# Shaping a minibinder against Pcc1

A phenylalanine next to the C-terminus of transcription factor Pcc1, from Hepatospora eriocheir, is the most distinctive residue of this binding site. The starting design, a 93-residue minibinder, surrounds it with side chains from its second and third helices and the loop between them.

Target sequence: MIDVNIKIDCEKPELVAQAVEYDTRDGIVFNTEENKLSLSFTCENISTLKKVVHSTGNLIDVSMKTIKRFK

Starting binder sequence: SLAKVLAELEKAFDEFAVEVRKIPVSDLSSRKKLLRKLMNRFYNLAQEYAKEGPSEADQAKVTYAIISLHRRAASIVMGGNGDYDDSYGLKLN

Backbone model:
């Protein structure tokens, strides 16, 4: 059992979380703080870890690049 | 307006789909280059829409649309049919 907690500096974390949560089906818990987005999940093995981090990371990257244009 | 920016996103995606399918799937470098061009266009459209002062809810709708279109575009680049599928958008390469 692997516990994963990732904290990311994020200008509009609520907007990113809303956009990414809507489009994810994994048991990823998103929490927001001022200028921070936190992701938490558990997985059984390294292979699953890589898959979730890669896919979720891509969504967050696109979200953050998009949101930068709404400043 | 929201409707206009969503229509422009769809138009850009449709044009990308035509162009990327002209490139052999074996030439992933060229296909990925088209994907990067499409994503830059999406970001520019969001920037133009931002000038209209959209609500946070409307900003989220545009962001979601771009994410959804990105997943479909990435699927096409890898040789898929462009239908949205969580496994396509979330799979590790």
């Amino acid at each position: 059992m692997i516990d994963v907690n990732i904290k990311i500096d994020c200008e509009k974390p609520e907007l990113v979380a809303q956009a990414v949560e809507y489009d994810t089906r994994d048991g990823i818990v998103f929490n927001t703080e001022e200028n921070k987005l936190s992701l938490s999940f558990t997985c059984e093995n390294i292979s699953t870890l890589k898959k979730v981090v890669h896919s979720t990371g891509n969504l967050i990257d696109v979200s953050m690049k998009t949101i930068k244009r709404f400043k | 307006s929201l409707a206009k920016v969503l229509a422009e996103l769809e138009k850009a995606f449709d044009e990308f789909a035509v162009e990327v399918r002209k490139i052999p799937v074996s030439d992933l470098s060229s296909r990925k280059k088209l994907l990067r061009k499409l994503m830059n266009r999406f970001y520019n459209l969001a920037q133009e829409y931002a000038k209209e002062g959209p609500s946070e809810a409307d900003q989220a709708k545009v962001t979601y649309a771009i994410i959804s279109l990105h997943r479909r575009a990435a699927s096409i680049v890898m040789g898929g049919n462009g239908d949205y599928d969580d496994s396509y958008g979330l799979k590790l390469n």

All structures and binding effects described here are computed predictions, not measurements.

At the start, binder A46, Y49, A50, P54, Q59 and V62 enclose that phenylalanine, target F70. Binder helix 2 also lies along target V62, K65, T66 and R69, while helix 3 reaches target A19, Y22, D23 and S63. Each variant edits the current lead, the best binder so far, and is compared with it.

## A60L

Does A60L leave predicted binding intact? Yes, and it improves it greatly. On binder helix 3, A60 only grazes target L15 and Q18, whereas leucine rests against Q18 and A19. The longer nonpolar side chain probably fills space between the helices that a methyl group cannot. This variant becomes the current lead.

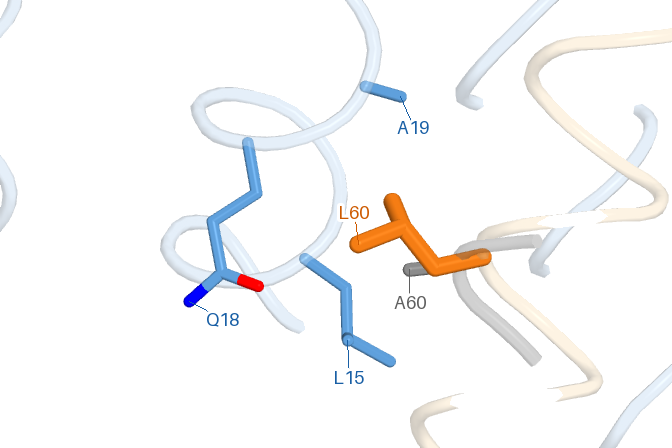
A60L beside target L15, Q18 and A19, with the old side chain gray, the new one orange and target residues blue. Dashes in these pictures mark polar contacts in a single prediction; the text goes by what most predictions agree on, which may be fewer bonds.

## N93Q

In which direction does N93Q push modelled binding? Nowhere; it stays about level. The binder's last residue, N93, brushes target D26, and glutamine finds no lasting partner. A slightly longer amide seems to matter little at the chain's end, and the edit is not kept.

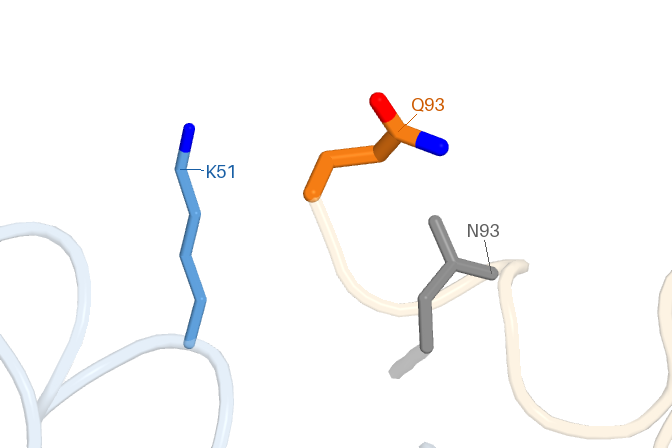
N93Q near target K51, with the old binder laid onto the new pose.

## R71W and L92Y

Would R71W with L92Y make the binder hold its target any differently? No, predicted binding is essentially the same. On helix 3, tryptophan gives up arginine's salt bridge to target D23 but lies against D23 and L59, while binder Y84 gains a hydrogen bond to D23. In the tail, L92 has no stable contact and tyrosine only skims target R25 and V52. Gains may offset the lost charge pair. Neither edit is kept.

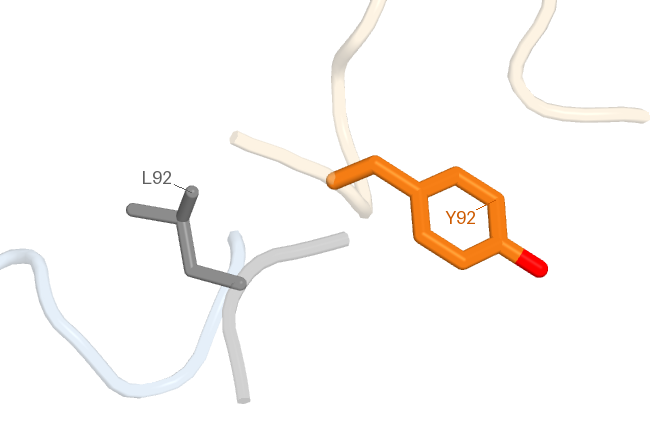
L92Y, with the old binder laid onto the new pose and no target residue near enough to draw.

## M39K

True or false: is the M39K variant predicted to bind less tightly than the current lead? True. On helix 2, M39 leans on target V62, while lysine holds no steady contact. A flexible nonpolar side chain suits a valine neighbour, and a charged tip presumably prefers water. M39 stays.

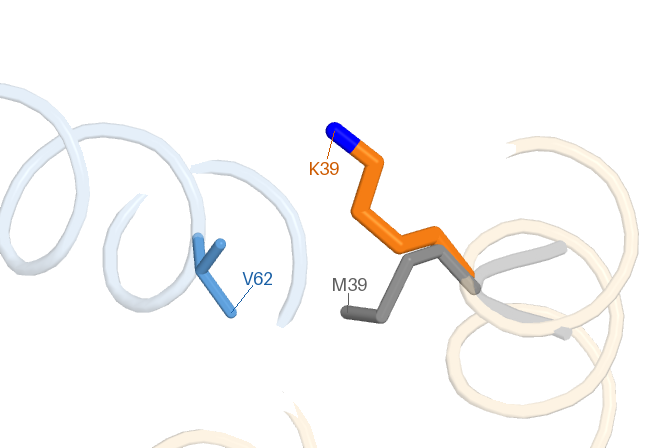
M39K beside target V62.

## Y43L and L60F

Would you expect Y43L with L60F to move affinity up or down? Down, in the prediction. Leucine at 43 keeps tyrosine's contacts with target K65, T66 and R69, including the backbone hydrogen bond to R69. Phenylalanine at 60 keeps target Q18 and A19 and adds L15. The contacts do not explain the decline, and neither edit can be singled out. Both are dropped.

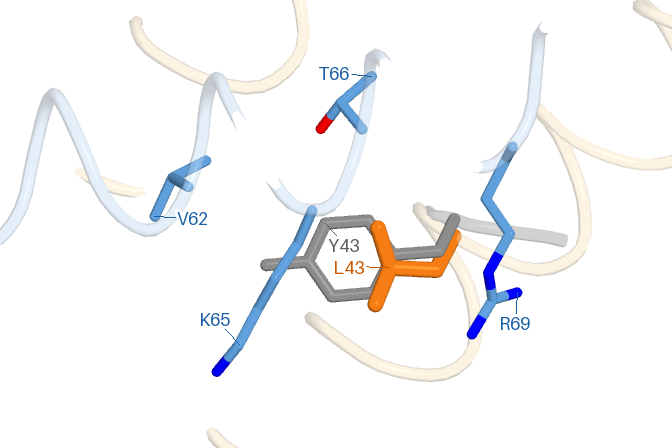
Y43L among target V62, K65, T66 and R69.

## T63E

Does predicted binding survive T63E? No, it is severely impaired. On helix 3, T63 nestles among target A19, S63, T66 and I67, where two target helices meet. The glutamate variant cannot be placed reliably on the target, so its contacts are unknown. A longer, charged side chain is probably costly to bury in this uncharged hollow. T63 stays.

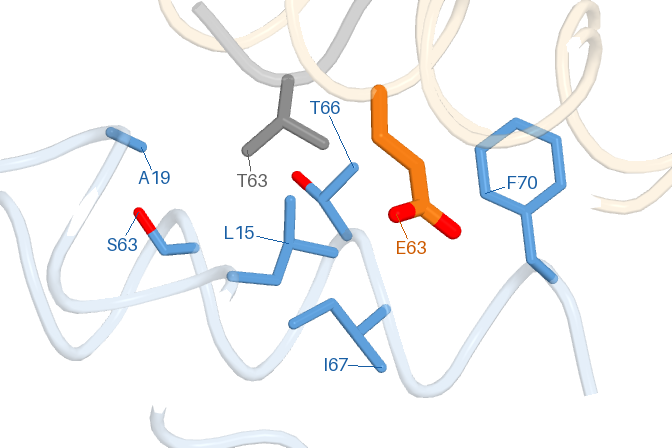
T63E with target L15, A19, S63, T66, I67 and F70.

## Y64R

Which way does Y64R push computed affinity? Upward. On helix 3, Y64 lies against target Y22 and D23 and hydrogen-bonds to D23. Arginine keeps the Y22 contact and instead bonds to the backbone of target Q18, while binder I67 gains contact with target D23. Arginine may suit this spot because it can lie along an aromatic ring while donating to a backbone carbonyl. Y64R joins A60L in the current lead.

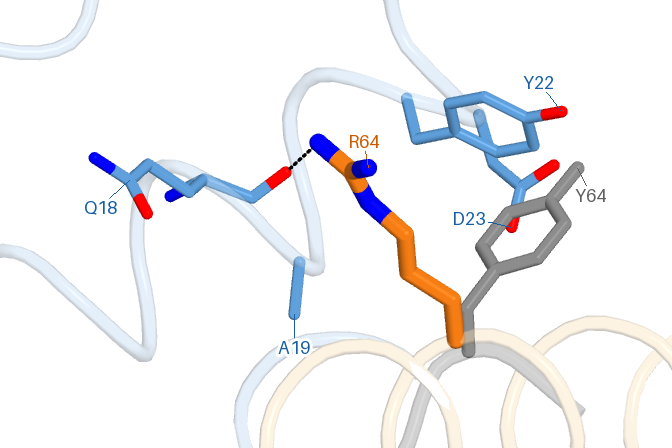
Y64R beside target Q18, A19, Y22 and D23.

## S87T

Would the S87T variant bind any differently from the current lead? Essentially no, as modelled. Neither serine nor threonine makes a lasting target contact from this position in the binder's tail, so the added methyl group apparently has nothing to act on. S87 stays.

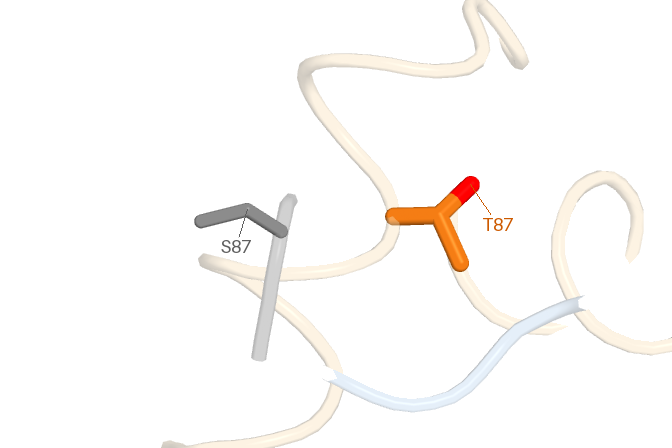
S87T, with the old binder overlaid on the new pose and no target residue close enough to show.

## A46L

Is it true that A46L loosens predicted binding? Yes, by a wide margin. On helix 2, A46 sits against target F70. Leucine touches target T66 and R69 as well, but binder Y43 loses its contact with T66 and its backbone hydrogen bond to R69, and binder N44 loses its bond to R69. The extra bulk likely wedges the helices out of their close fit. A46 stays.

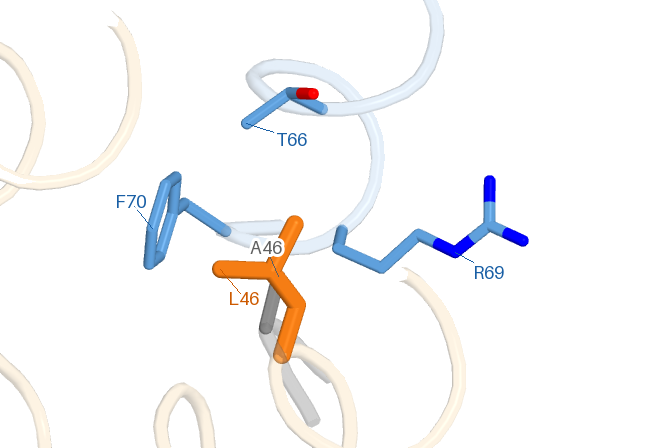
A46L against target T66, R69 and F70.

## Y43Q and V62W

What is your guess for Y43Q with V62W: higher affinity or lower? Far lower, by prediction. Glutamine at 43 keeps target K65 and hydrogen-bonds to T66, but lacks tyrosine's hold on R69. On helix 3, tryptophan adds target T66 to valine's contact with target F70. Binder A46 parts from that ring, and binder N44 loses its bond to R69. Crowding by tryptophan, loss of the tyrosine, or both could be responsible. Neither edit is kept.

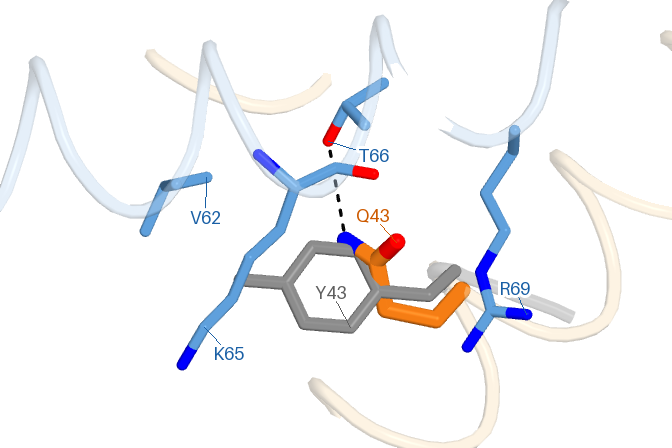
Y43Q with target V62, K65, T66 and R69.

## I67V and H70F

Do I67V and H70F together leave modelled binding intact? Yes, and they strengthen it greatly. Both lie on helix 3. Binder I67 touches target A19 and D23, whereas valine settles among V20, D23, L59 and S63. Binder H70 meets target V62, and phenylalanine extends this to N58 and L59. Elsewhere, binder R64 gains a salt bridge to target E21, though binder R71 leaves target L59.

A smaller branched residue beside a more hydrophobic ring may seat the helix better, but the credit cannot be divided. Both edits enter the current lead.

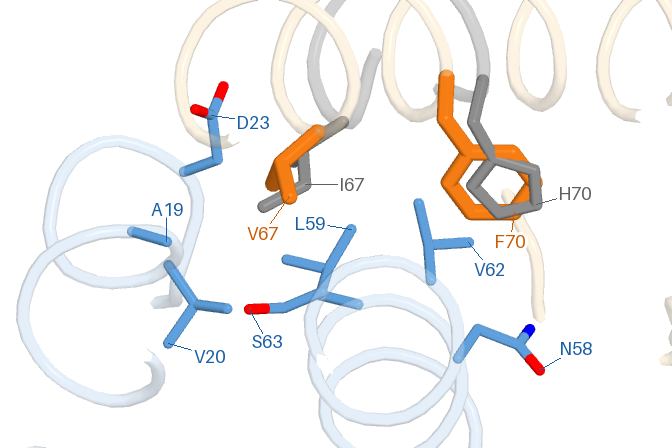
I67V and H70F with target A19, V20, D23, N58, L59, V62 and S63.

## S87Y and L92P

In which direction do S87Y and L92P move predicted binding? Neither; it holds roughly steady. In the current lead, S87 hydrogen-bonds to target N58, and tyrosine gives that up without finding another partner. Position 92 has no stable contact as leucine or proline. Binder A46 also slips from target F70. These tail positions appear to contribute little, and the edits are not kept.

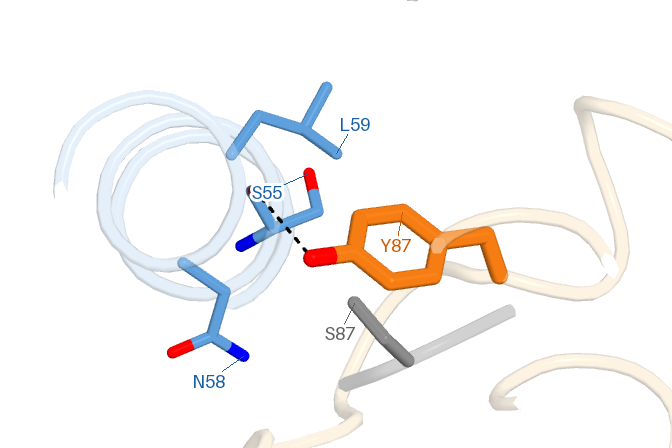
S87Y near target S55, N58 and L59, with the old binder laid onto the new pose.

## R64L

Would R64L change how the binder holds Pcc1? Yes, it is predicted to bind far more weakly. Leucine keeps arginine's contacts with target A19 and Y22 but cannot form its hydrogen bond to the Q18 backbone or its salt bridge with E21. Binder V67, Y84 and L90 lose contacts too. Together with the tyrosine comparison, this suggests that arginine's charged, hydrogen-bonding tip supplies something packing alone cannot. R64 stays.

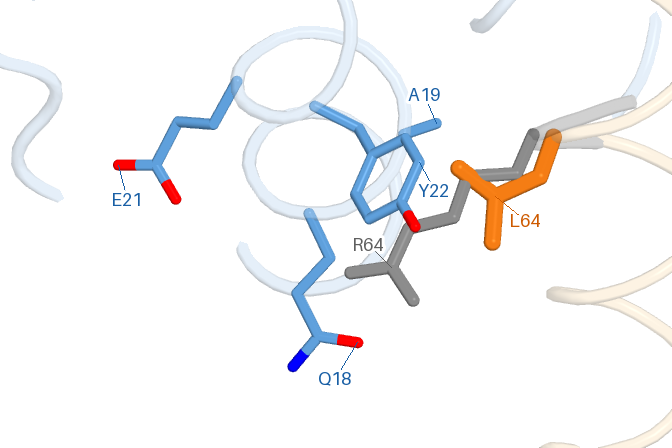
R64L beside target Q18, A19, E21 and Y22.

## Q59W

True or false: does Q59W weaken computed binding? True. Near the start of helix 3, Q59 rests on target F70. Tryptophan also reaches target K12, L15 and I67, yet binder Y43 and N44 lose their hydrogen bonds to target R69. The large ring may shift the binder enough to cost more along helix 2 than it gains locally. Q59 stays.

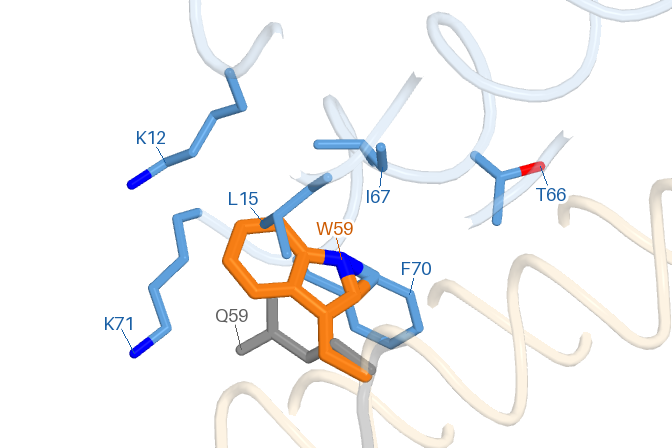
Q59W with target K12, L15, T66, I67, F70 and K71.

## T63L

Do you think T63L raises or lowers affinity? It lowers it, in the model. Leucine keeps threonine's contacts with target A19, S63, T66 and I67 and adds L15. However, binder Y49 and P54 come away from target F70, and binder E56 from target L15. Since glutamate also fares poorly here, the hollow seems sized for a small residue. T63 stays.

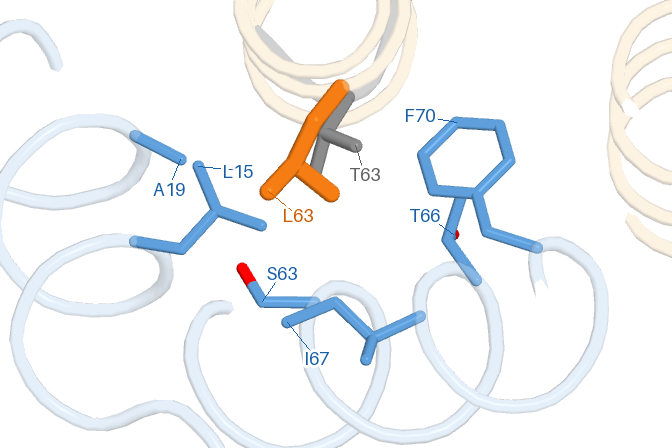
T63L among target L15, A19, S63, T66, I67 and F70.

## Y43H and V67R

Does Y43H with V67R preserve predicted binding? No, it impairs it badly. Histidine keeps tyrosine's neighbours and hydrogen-bonds to target T66, but loses the backbone bond to R69. Arginine at 67 bonds to the backbone of target A19 and V20, while giving up valine's snug contact with V20 and S63. The salt bridge from binder R64 to target E21 disappears, as does the bond from binder N44 to target R69. A long charged residue may fit valine's niche poorly, though the histidine could also contribute. Both edits are dropped.

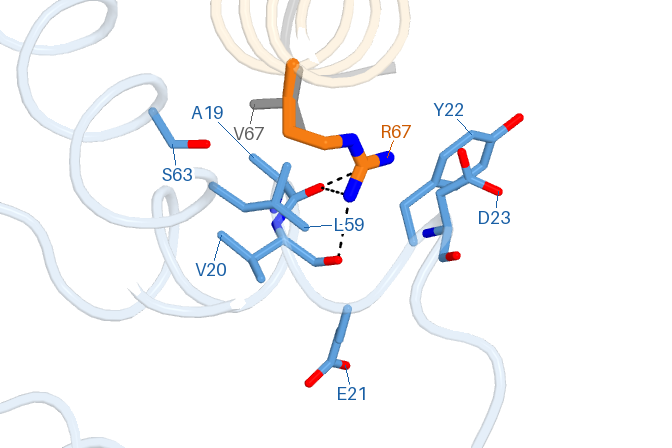
V67R with target A19, V20, E21, Y22, D23, L59 and S63.

## N44Y

Which way does N44Y push modelled binding? Nowhere to speak of. On helix 2, N44 hydrogen-bonds to target R69, which tyrosine merely brushes. Binder Y43 also loses its backbone bond to R69, and binder A46 and E56 lose contacts. These hydrogen bonds thus appear dispensable, so their loss in earlier variants may signal a poor fit more than cause it. N44 stays.

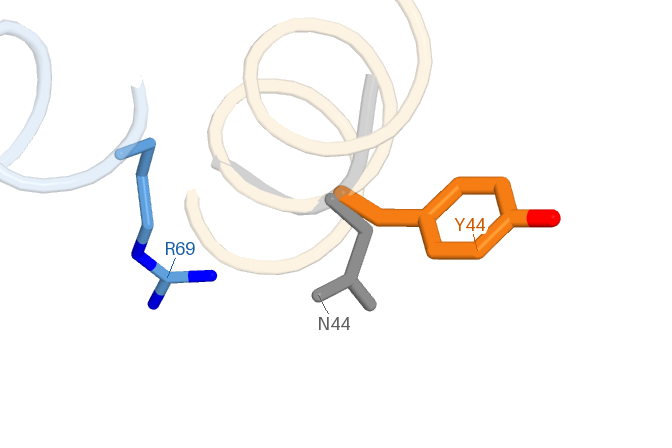
N44Y beside target R69.

## A50Q and Y88T

Would A50Q with Y88T bind any differently from the current lead? No, the prediction is about the same. On helix 2, glutamine keeps alanine's contact with target F70 and adds a hydrogen bond to its backbone. In the tail, Y88 spans target K50, K51 and H54, while threonine reaches only K51. The changes may cancel, or both may be minor. Neither is kept.

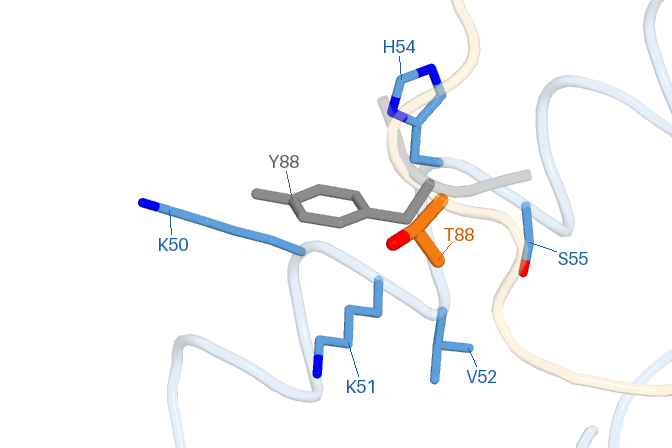
Y88T near target K50, K51, V52, H54 and S55, with the old binder laid onto the new pose.

## A60L, Y64R, I67V and H70F together

The best design overall carries these four edits, all on helix 3, and is predicted to bind far better than the start, with a confidently modelled interface.

Final binder sequence: SLAKVLAELEKAFDEFAVEVRKIPVSDLSSRKKLLRKLMNRFYNLAQEYAKEGPSEADQLKVTRAIVSLFRRAASIVMGGNGDYDDSYGLKLN

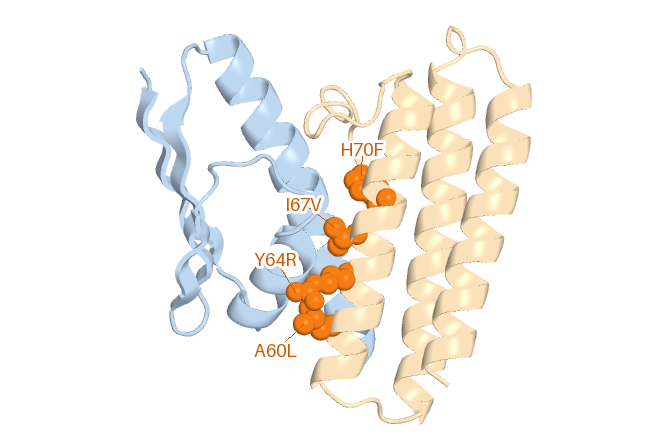
The whole final complex, with the target pale blue, the binder pale orange and side chains that differ from the start as orange spheres.

What does Pcc1 want from a binder? Along binder helix 3, the predictions favor leucine at 60 against target L15, Q18 and A19, a small uncharged threonine at 63, and arginine at 64 to reach target E21 and the Q18 backbone. They also favor valine at 67 and phenylalanine at 70, tested as a pair, over target V20, L59 and V62. On helix 2, they favor nonpolar methionine at 39 and small alanine at 46. Tyrosine at 43 is the safer choice, although it is only ever replaced alongside another edit.

Binder positions 44, 50 and 71 and the tail positions tried tolerate their edits without predicted gain. The predictions argue against charge at 39 or 63, a purely nonpolar residue at 64, and extra bulk at 46, 59 or 63, where a larger side chain touches more of the target but appears to unseat its neighbours around target R69 and F70.